The target was the large ribosomal subunit protein uL23 from Mycoplasmatota, or possibly one domain of it. Its binding site combined helix, strand and loop surfaces, and the starting design was a three-helix minibinder of 73 residues.

Target sequence: MQITDVLIKPVLTEKSYGIMMSEPKKYTFLVNPKANKNYIKQAFKAIYGVTPTAVNTKIKKPARIRTGSQNPGYSRLEKIAIITVPYGVEVAITGEKPENNESTNSK

Starting binder sequence: QEYMIRMIRRRVEEIERIARGQSEEAQEFARMARRLLEKVLREGGGSEFELYFHYAMIENIRRRAIEIVAADQ

Computed backbone of the complex, before any changes:
């Protein structure tokens, strides 16, 4: 598993936004389920250059998992990591708009 | 829009130029950036939000590559 495959995308919920504004700041990511806390910490450090003070993980099941004796792993298994950075540290987890300011939150 | 993918590609190429002929650590940052671009392309670009997320990761890698190259001077 490549270190670039660890952080999948940010989780943007009401709760995750709230803890992102707290001090110390906490960032919530959907991460590769095969990655343990140590690897998640190393991936975050490799990309953002900041060593997390804590990484908390939990398993998220987006739907009921159909139990089968021959299904290796669960196809929709997701892992969530809440990454705490040192006091006074902030990282940019979403990109800044390119020049021309054309981007909006439209889909 | 494909504009974000183009911007991501340009940033990755910039990192590769910065790292060319530099330390192994700097070159590893360039490889990480290239892998992220390959991931974006493999996934068909994804949503605009996912593109911005990958762009931010690459910008951070660029910053770190610049710092490493500067420290080696």
């Amino acid at each position: 598993m490549q270190i670039t495959d660890v952080l999948i995308k940010p989780v943007l919920t009401e709760k995750s936004y709230g803890i992102m504004m707290s001090e110390p700041k906490k960032y919530t990511f959907l991460v590769n389920p095969k990655a343990n806390k140590n690897y998640i910490k190393q991936a975050f450090k490799a990309i953002y250059g900041v060593t997390p003070t804590a990484v908390n993980t939990k398993i998220k099941k987006p739907a009921r998992i159909r139990t089968g004796s021959q299904n290796p792993g669960y196809s929709r298994l997701e892992k969530i990591a809440i990454i705490t950075v040192p006091y006074g540290v902030e990282v940019a987890i979403t990109g800044e708009k390119p020049e021309n300011n054309e981007s909006t939150n439209s889909k | 829009q494909e504009y974000m993918i183009r911007m991501i590609r340009r940033r990755v190429e910039e990192i590769e130029r910065i790292a060319r002929g530099q330390s192994e650590e700097a070159q590893e940052f360039a490889r990480m950036a290239r892998r992220l671009l390959e991931k974006v392309l493999r996934e068909g670009g994804g949503s605009e939000f996912e593109l911005y997320f990958h762009y931010a990761m690459i910008e951070n890698i660029r910053r770190r590559a610049i710092e490493i190259v500067a420290a080696d001077q």

At the start, binder helix 2 lay against target Gln2, Ile3, Thr4 and Ala46. Helix 3 covered the target's strand surface around Pro10 and Phe29, the helix end from Lys45 to Gly49, and a loop containing Thr94 and Pro98, which helix 1 also reached. All structures and effects on binding described here are predictions, presumably reasonable ones, and none was measured. Each round altered the best design so far, called the parent.

## Round 1: R64Q

The predicted effect of R64Q, in helix 3, was positive. Binder Arg64 had hydrogen-bonded to the backbone of target Lys45 and Ala46 and rested against Ala46 and Gly49. Glutamine bonded to the backbone of Ala46 and Ile47 instead. Helix ends often expose unpaired backbone groups, and the shorter, neutral side chain may have met these more comfortably. The change was kept.

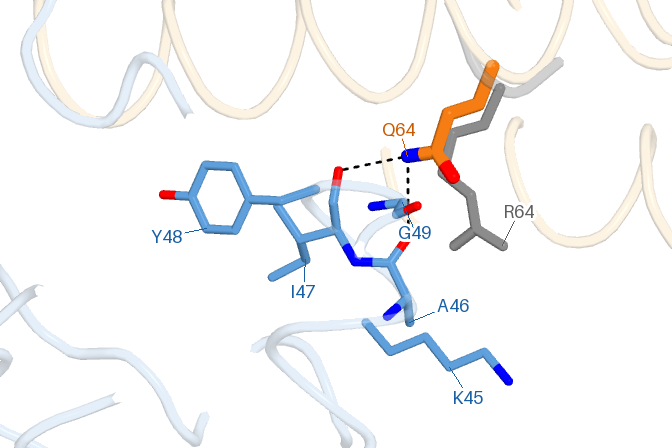
R64Q beside target Lys45 to Gly49, with the old side chain in gray, the new one in orange and target residues in blue. The close-ups each come from a single predicted structure, whose polar contacts are dashed; a bond that most other predictions lack is treated as absent in the text.

## Round 2: Q1S/R35Q/A56N

Together, Q1S/R35Q/A56N were expected to enhance affinity. Binder position 1 had no lasting target contact in either form. In helix 2, Gln35 stayed against target Gln2 and Thr4, but hydrogen-bonded to Thr4 where arginine had bonded to Gln2. In helix 3, Ala56 had touched target Thr94, whereas the larger asparagine reached Ile93 and Glu96. Either rearrangement could have helped, but their contributions could not be separated. All three changes were carried forward.

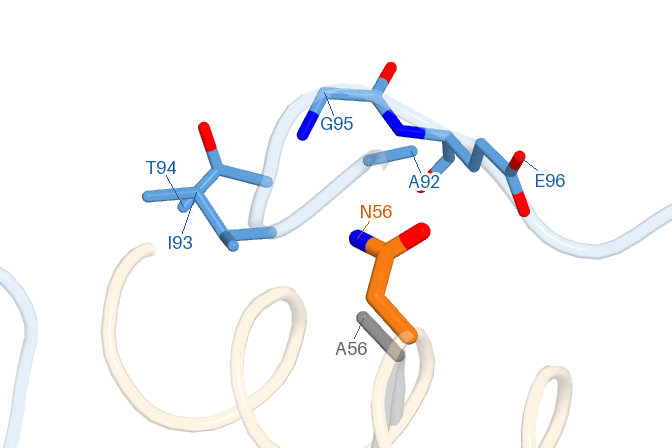
A56N with the target loop from Ala92 to Glu96.

## Round 3: Y3L

Y3L, in helix 1, left predicted affinity about the same. Binder Tyr3 had hydrogen-bonded to the backbone of target Glu102, while leucine, whose side chain cannot form such bonds, found no steady partner. That bond near the end of the target chain apparently added little. The parent kept Tyr3.

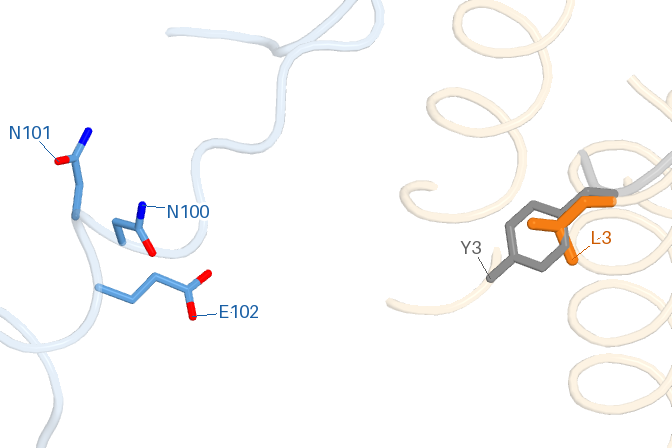
Y3L near target Asn100, Asn101 and Glu102.

## Round 4: Y52R

For Y52R, in helix 3, the predicted effect was positive. In the parent, Tyr52 leaned on target Lys97, which the arginine only grazed. Trading an aromatic ring for a flexible, charged side chain thus produced no new contact to explain the gain. Arg52 became part of the parent.

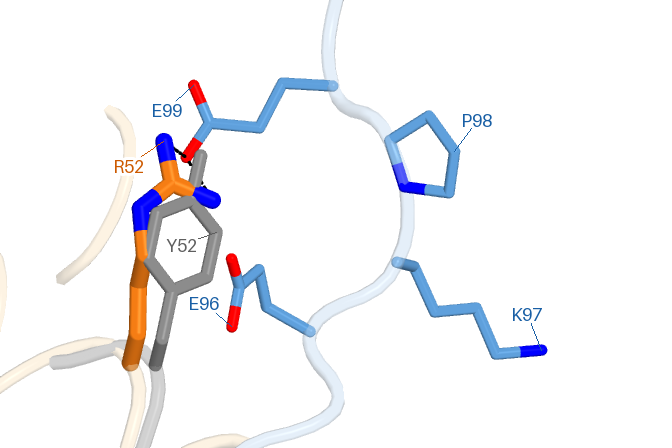
Y52R alongside target Glu96, Lys97, Pro98 and Glu99.

## Round 5: M57I

The helix 3 change M57I was expected to reduce affinity. Both side chains sat against target Ile47, but the neighbouring binder Asn56 lost its contact with target Ile93. Isoleucine branches close to the backbone and adapts less readily than methionine, so it may have shifted how the helix settled on the target. Met57 was retained.

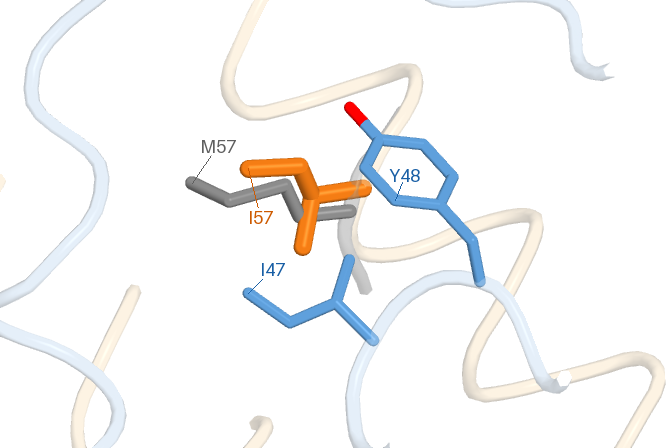
M57I next to target Ile47 and Tyr48.

## Round 6: E24P

E24P, early in helix 2, had an essentially neutral predicted effect. Neither glutamate nor proline engaged the target steadily. Proline usually disrupts the middle of a helix but is often accepted near its start, which may explain the tolerance. The change was not adopted.

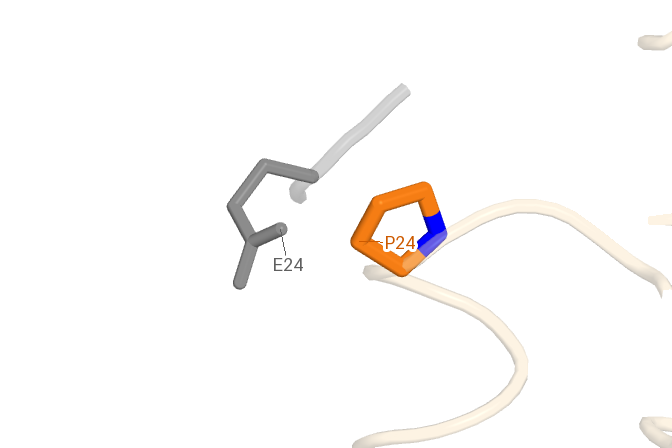
E24P on the binder, with no target residue close enough to be drawn.

## Round 7: M32L

With M32L, in helix 2, expected affinity hardly moved. Binder Met32 had touched target Ile3, Thr4 and Ala46, and leucine exchanged Ile3 for Ile47. Meanwhile, binder Gln35 lost its contact with target Gln2 and its hydrogen bond to Thr4. The two hydrophobic side chains seemed to offer comparable ways of covering this patch, and the parent stayed as it was.

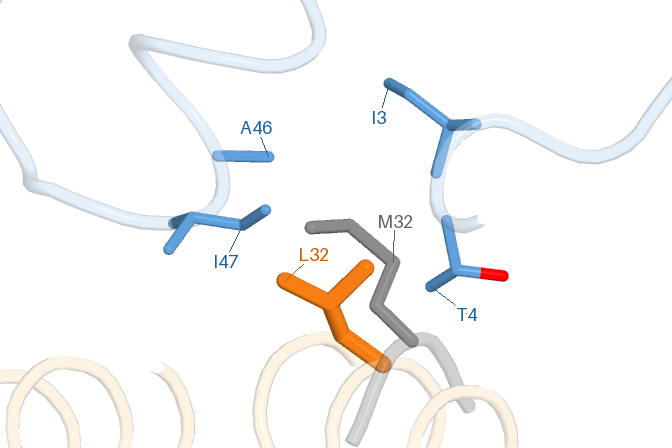
M32L among target Ile3, Thr4, Ala46 and Ile47.

## Round 8: M4L

M4L, in helix 1, was expected neither to enhance nor to reduce affinity. Although binder Met4 had touched target Pro98 in the starting design, it had no persistent contact in this parent, and leucine made none either. A conservative swap there probably had little to act on. Met4 remained.

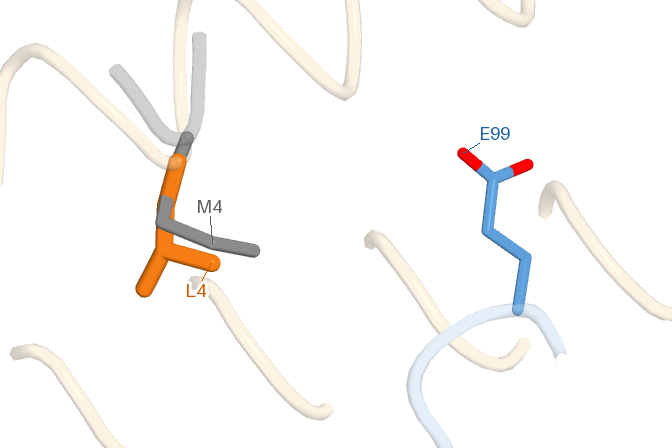
M4L in the vicinity of target Glu99.

## Round 9: R52K

The predicted effect of R52K was neutral. Binder Arg52 had only brushed target Lys97, and lysine made no steady contact. The two long, positively charged residues appeared interchangeable, suggesting that the gain in round 4 did not depend on an interaction peculiar to arginine. The parent kept Arg52.

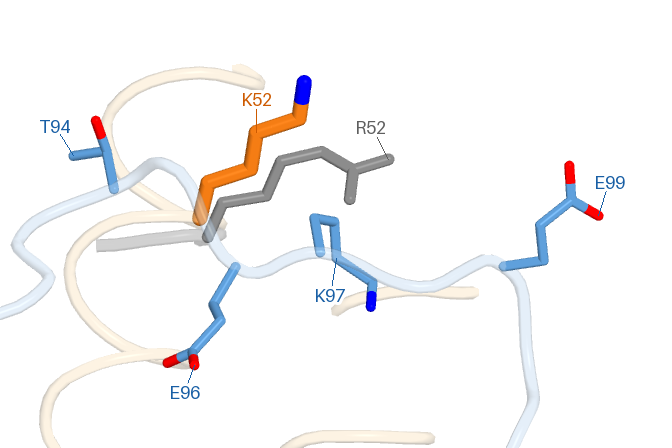
R52K with target Thr94, Glu96, Lys97 and Glu99.

## Round 10: M32W

M32W made no appreciable difference to predicted affinity. Tryptophan lay against target Ile3, Thr4 and Ala46, just as methionine had. Taken with round 7, this suggested that the patch accepted hydrophobic side chains of quite different sizes without rewarding extra bulk. The change was set aside.

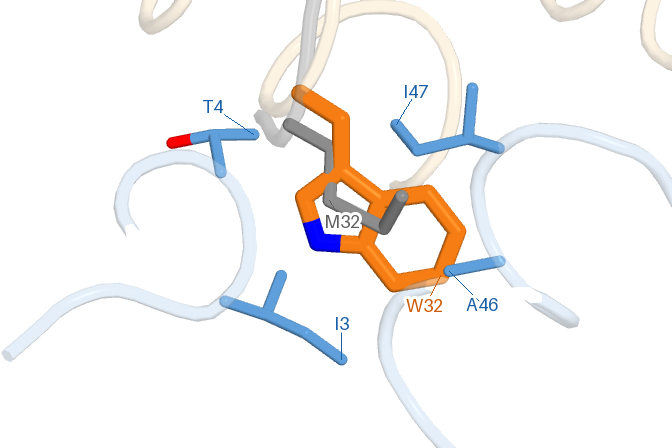
M32W facing target Ile3, Thr4, Ala46 and Ile47.

## Round 11: F29Y/R42Q/F49M/M57I

The combination F29Y/R42Q/F49M/M57I was expected to reduce affinity sharply. Binder Phe49 had covered target Pro10, Leu12 and Thr94, and methionine held none of them. Binder Ile57 still met target Ile47, while Gln42 gave up arginine's faint contact with target Asp5. Binder Tyr29 pressed against target Ala46 and bonded to its backbone, where phenylalanine had only skimmed it.

Elsewhere, binder Lys39 gained a salt bridge with target Asp5, and binder Asn60 reached target Ile47. However, binder Met32 and Leu36 parted from target Ala46 and Thr4, respectively, and binder Gln64 lost its bond to target Ala46. M57I had already been unfavorable alone, and removing the ring from a hydrophobic patch plausibly added to the cost, though F49M was never isolated. None of the changes was kept.

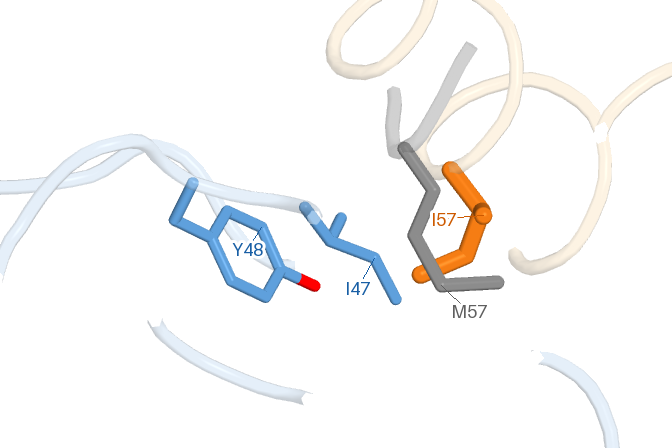
M57I shown with target Ile47 and Tyr48.

## Round 12: I5V/M32L/E59S/D72N

I5V/M32L/E59S/D72N had a positive predicted effect. Binder positions 5, 59 and 72 lacked stable target contacts before and after, and Leu32 again traded target Ile3 for Ile47. New contacts appeared along helix 3: binder Phe49 reached target Lys9, binder Phe53 reached target Leu7, and binder Asn60 hydrogen-bonded to the backbone of target Ala92.

Because M32L alone had been neutral, the gain presumably required at least one of the other changes, perhaps through a small adjustment in how the helices sat. All four were carried forward.

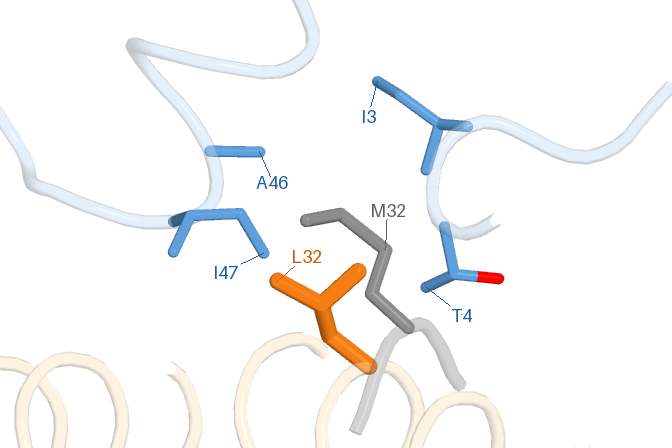
M32L shown against target Ile3, Thr4, Ala46 and Ile47.

## Round 13: F53Y/Y55H/Q64M

The predicted effect of F53Y/Y55H/Q64M, all in helix 3, was strongly negative. Binder Phe53 had nestled among target Leu7, Ile8, Lys9, Pro10 and Phe29. Tyrosine lost Leu7 and Ile8, possibly because its hydroxyl was hard to accommodate on this largely nonpolar surface. Binder His55 dropped tyrosine's contact with target Pro98, and binder Met64 touched target Ile47, Tyr48 and Gly49 without replacing glutamine's bonds to the target backbone.

Binder Met4 and Met7 also left target Pro98, and binder Leu32 left target Ile47, although binder Asn56 gained a bond to the backbone of target Ala92. With several regions disturbed, no single change could be blamed. The parent was retained.

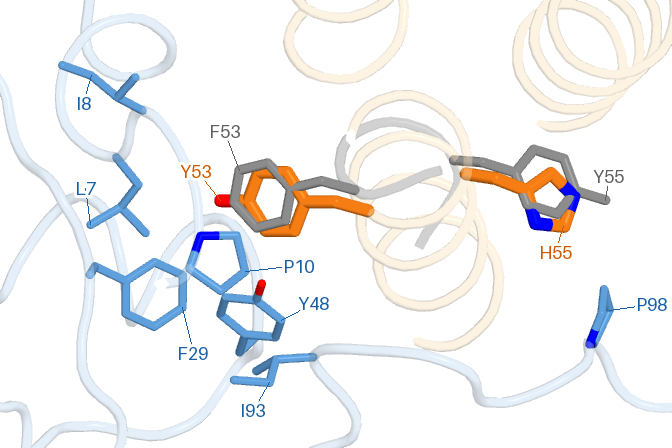
F53Y and Y55H with target Leu7, Ile8, Pro10, Phe29, Tyr48, Ile93 and Pro98.

## Round 14: H54Y

H54Y, in helix 3, was expected to reduce affinity. Neither residue made a lasting target contact, yet binder Leu32 lost touch with target Ala46 and Ile47, and the salt bridge to target Asp5 passed from binder Arg42 to Lys39. The larger ring may have affected helix 2 from within the binder, but the contacts did not establish a cause. His54 stayed.

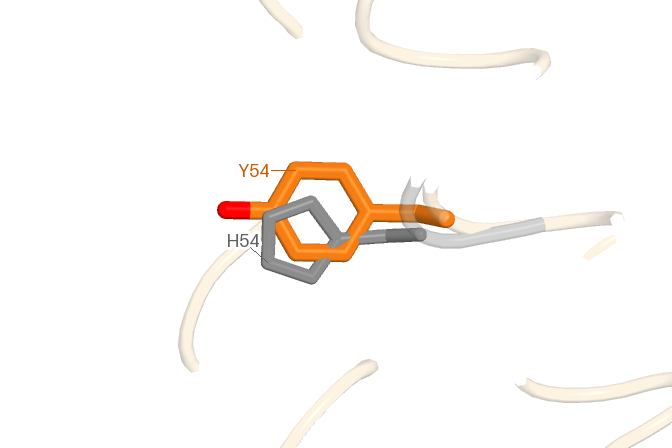
H54Y on the binder, with no target residue within drawing range.

## Round 15: E24P

Tried on the updated parent, E24P was again neutral for predicted affinity. Position 24 still had no steady target partner. Binder Leu32 lost its contacts with target Ala46 and Ile47 here too, so that loss alone was unlikely to explain round 14. The parent kept Glu24.

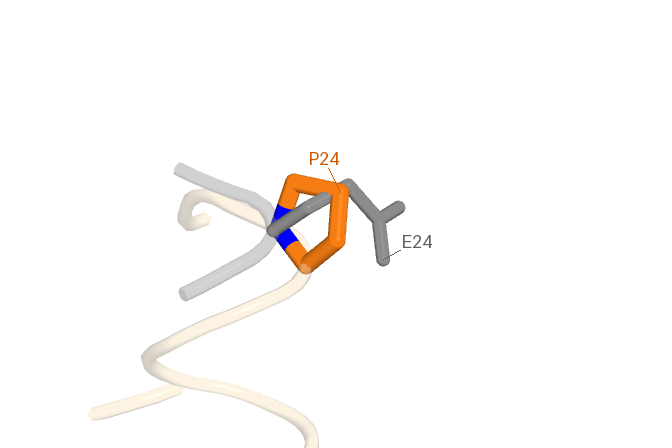
E24P in close-up, with no target residue near enough to appear.

## Round 16: F29S/Y55F/R63L/Q64Y

F29S/Y55F/R63L/Q64Y was expected to leave affinity roughly unchanged. Binder Ser29 lost a glancing contact with target Ala46, binder Phe55 no longer held target Pro98, and binder Leu63 lacked arginine's bond to the backbone of target Tyr48. Binder Tyr64 stayed against target Gly49 but made no bonds to Ala46 or Ile47. In helix 2, Leu32 and Gln35 came away from target Thr4, and Leu32 also from target Ile47.

In return, binder Lys39 bonded to the backbone of target Thr4 and formed a salt bridge with Asp5, while binder Asn56 bonded to the backbone of target Ala92. These gains may have offset the losses, or the lost contacts may have mattered little. The changes were not adopted.

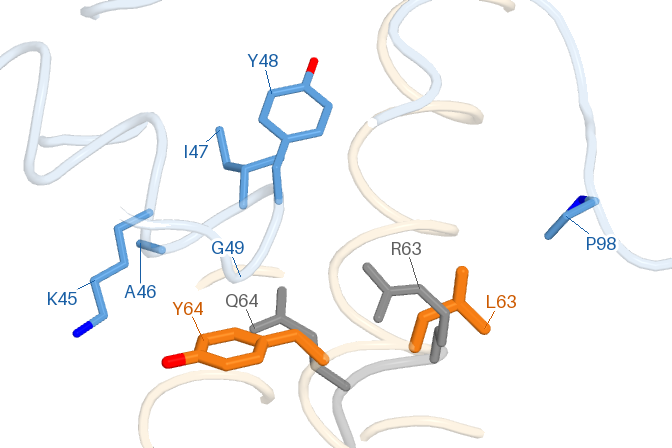
Q64Y and R63L with target Lys45 to Gly49 and Pro98.

## The resulting design

The best design came from round 12 and carried Q1S/I5V/M32L/R35Q/Y52R/A56N/E59S/R64Q/D72N. Together these changes were expected to enhance affinity greatly over the start, and the interface was modelled with confidence.

Final binder sequence: SEYMVRMIRRRVEEIERIARGQSEEAQEFARLARQLLEKVLREGGGSEFELRFHYNMISNIRRQAIEIVAANQ

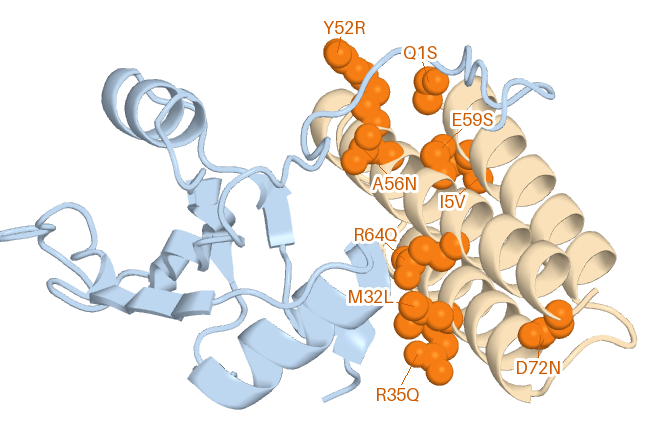
The whole final complex, with the target in pale blue, the binder in pale orange and side chains that differ from the start as orange spheres.

The predictions favored a hydrophobic core on binder helix 3: Phe49 on target Lys9, Pro10 and Leu12, Phe53 on target Leu7 to Pro10 and Phe29, and the flexible Met57, with Ile61, on target Ile47. Around it they favored neutral amides, with binder Asn56 against target Ile93 and Thr94, Asn60 bonding to the target backbone at Ala92, and Gln64 bonding to it at Ala46 and Ile47. Of these amides, only Gln64 was shown to help on its own, and even it could be replaced amid other changes. Binder position 52 did better with a long, positively charged residue than with tyrosine, despite little contact.

Helix 2 covered target Thr4 with Gln35, Leu36 and a hydrophobic residue at position 32, where methionine, leucine and tryptophan fared alike. The predictions argued against isoleucine at binder position 57 and tyrosine at position 54. They also favored leaving binder Phe49 and Phe53 intact, since each of the largest setbacks replaced one of those rings, although always alongside other changes.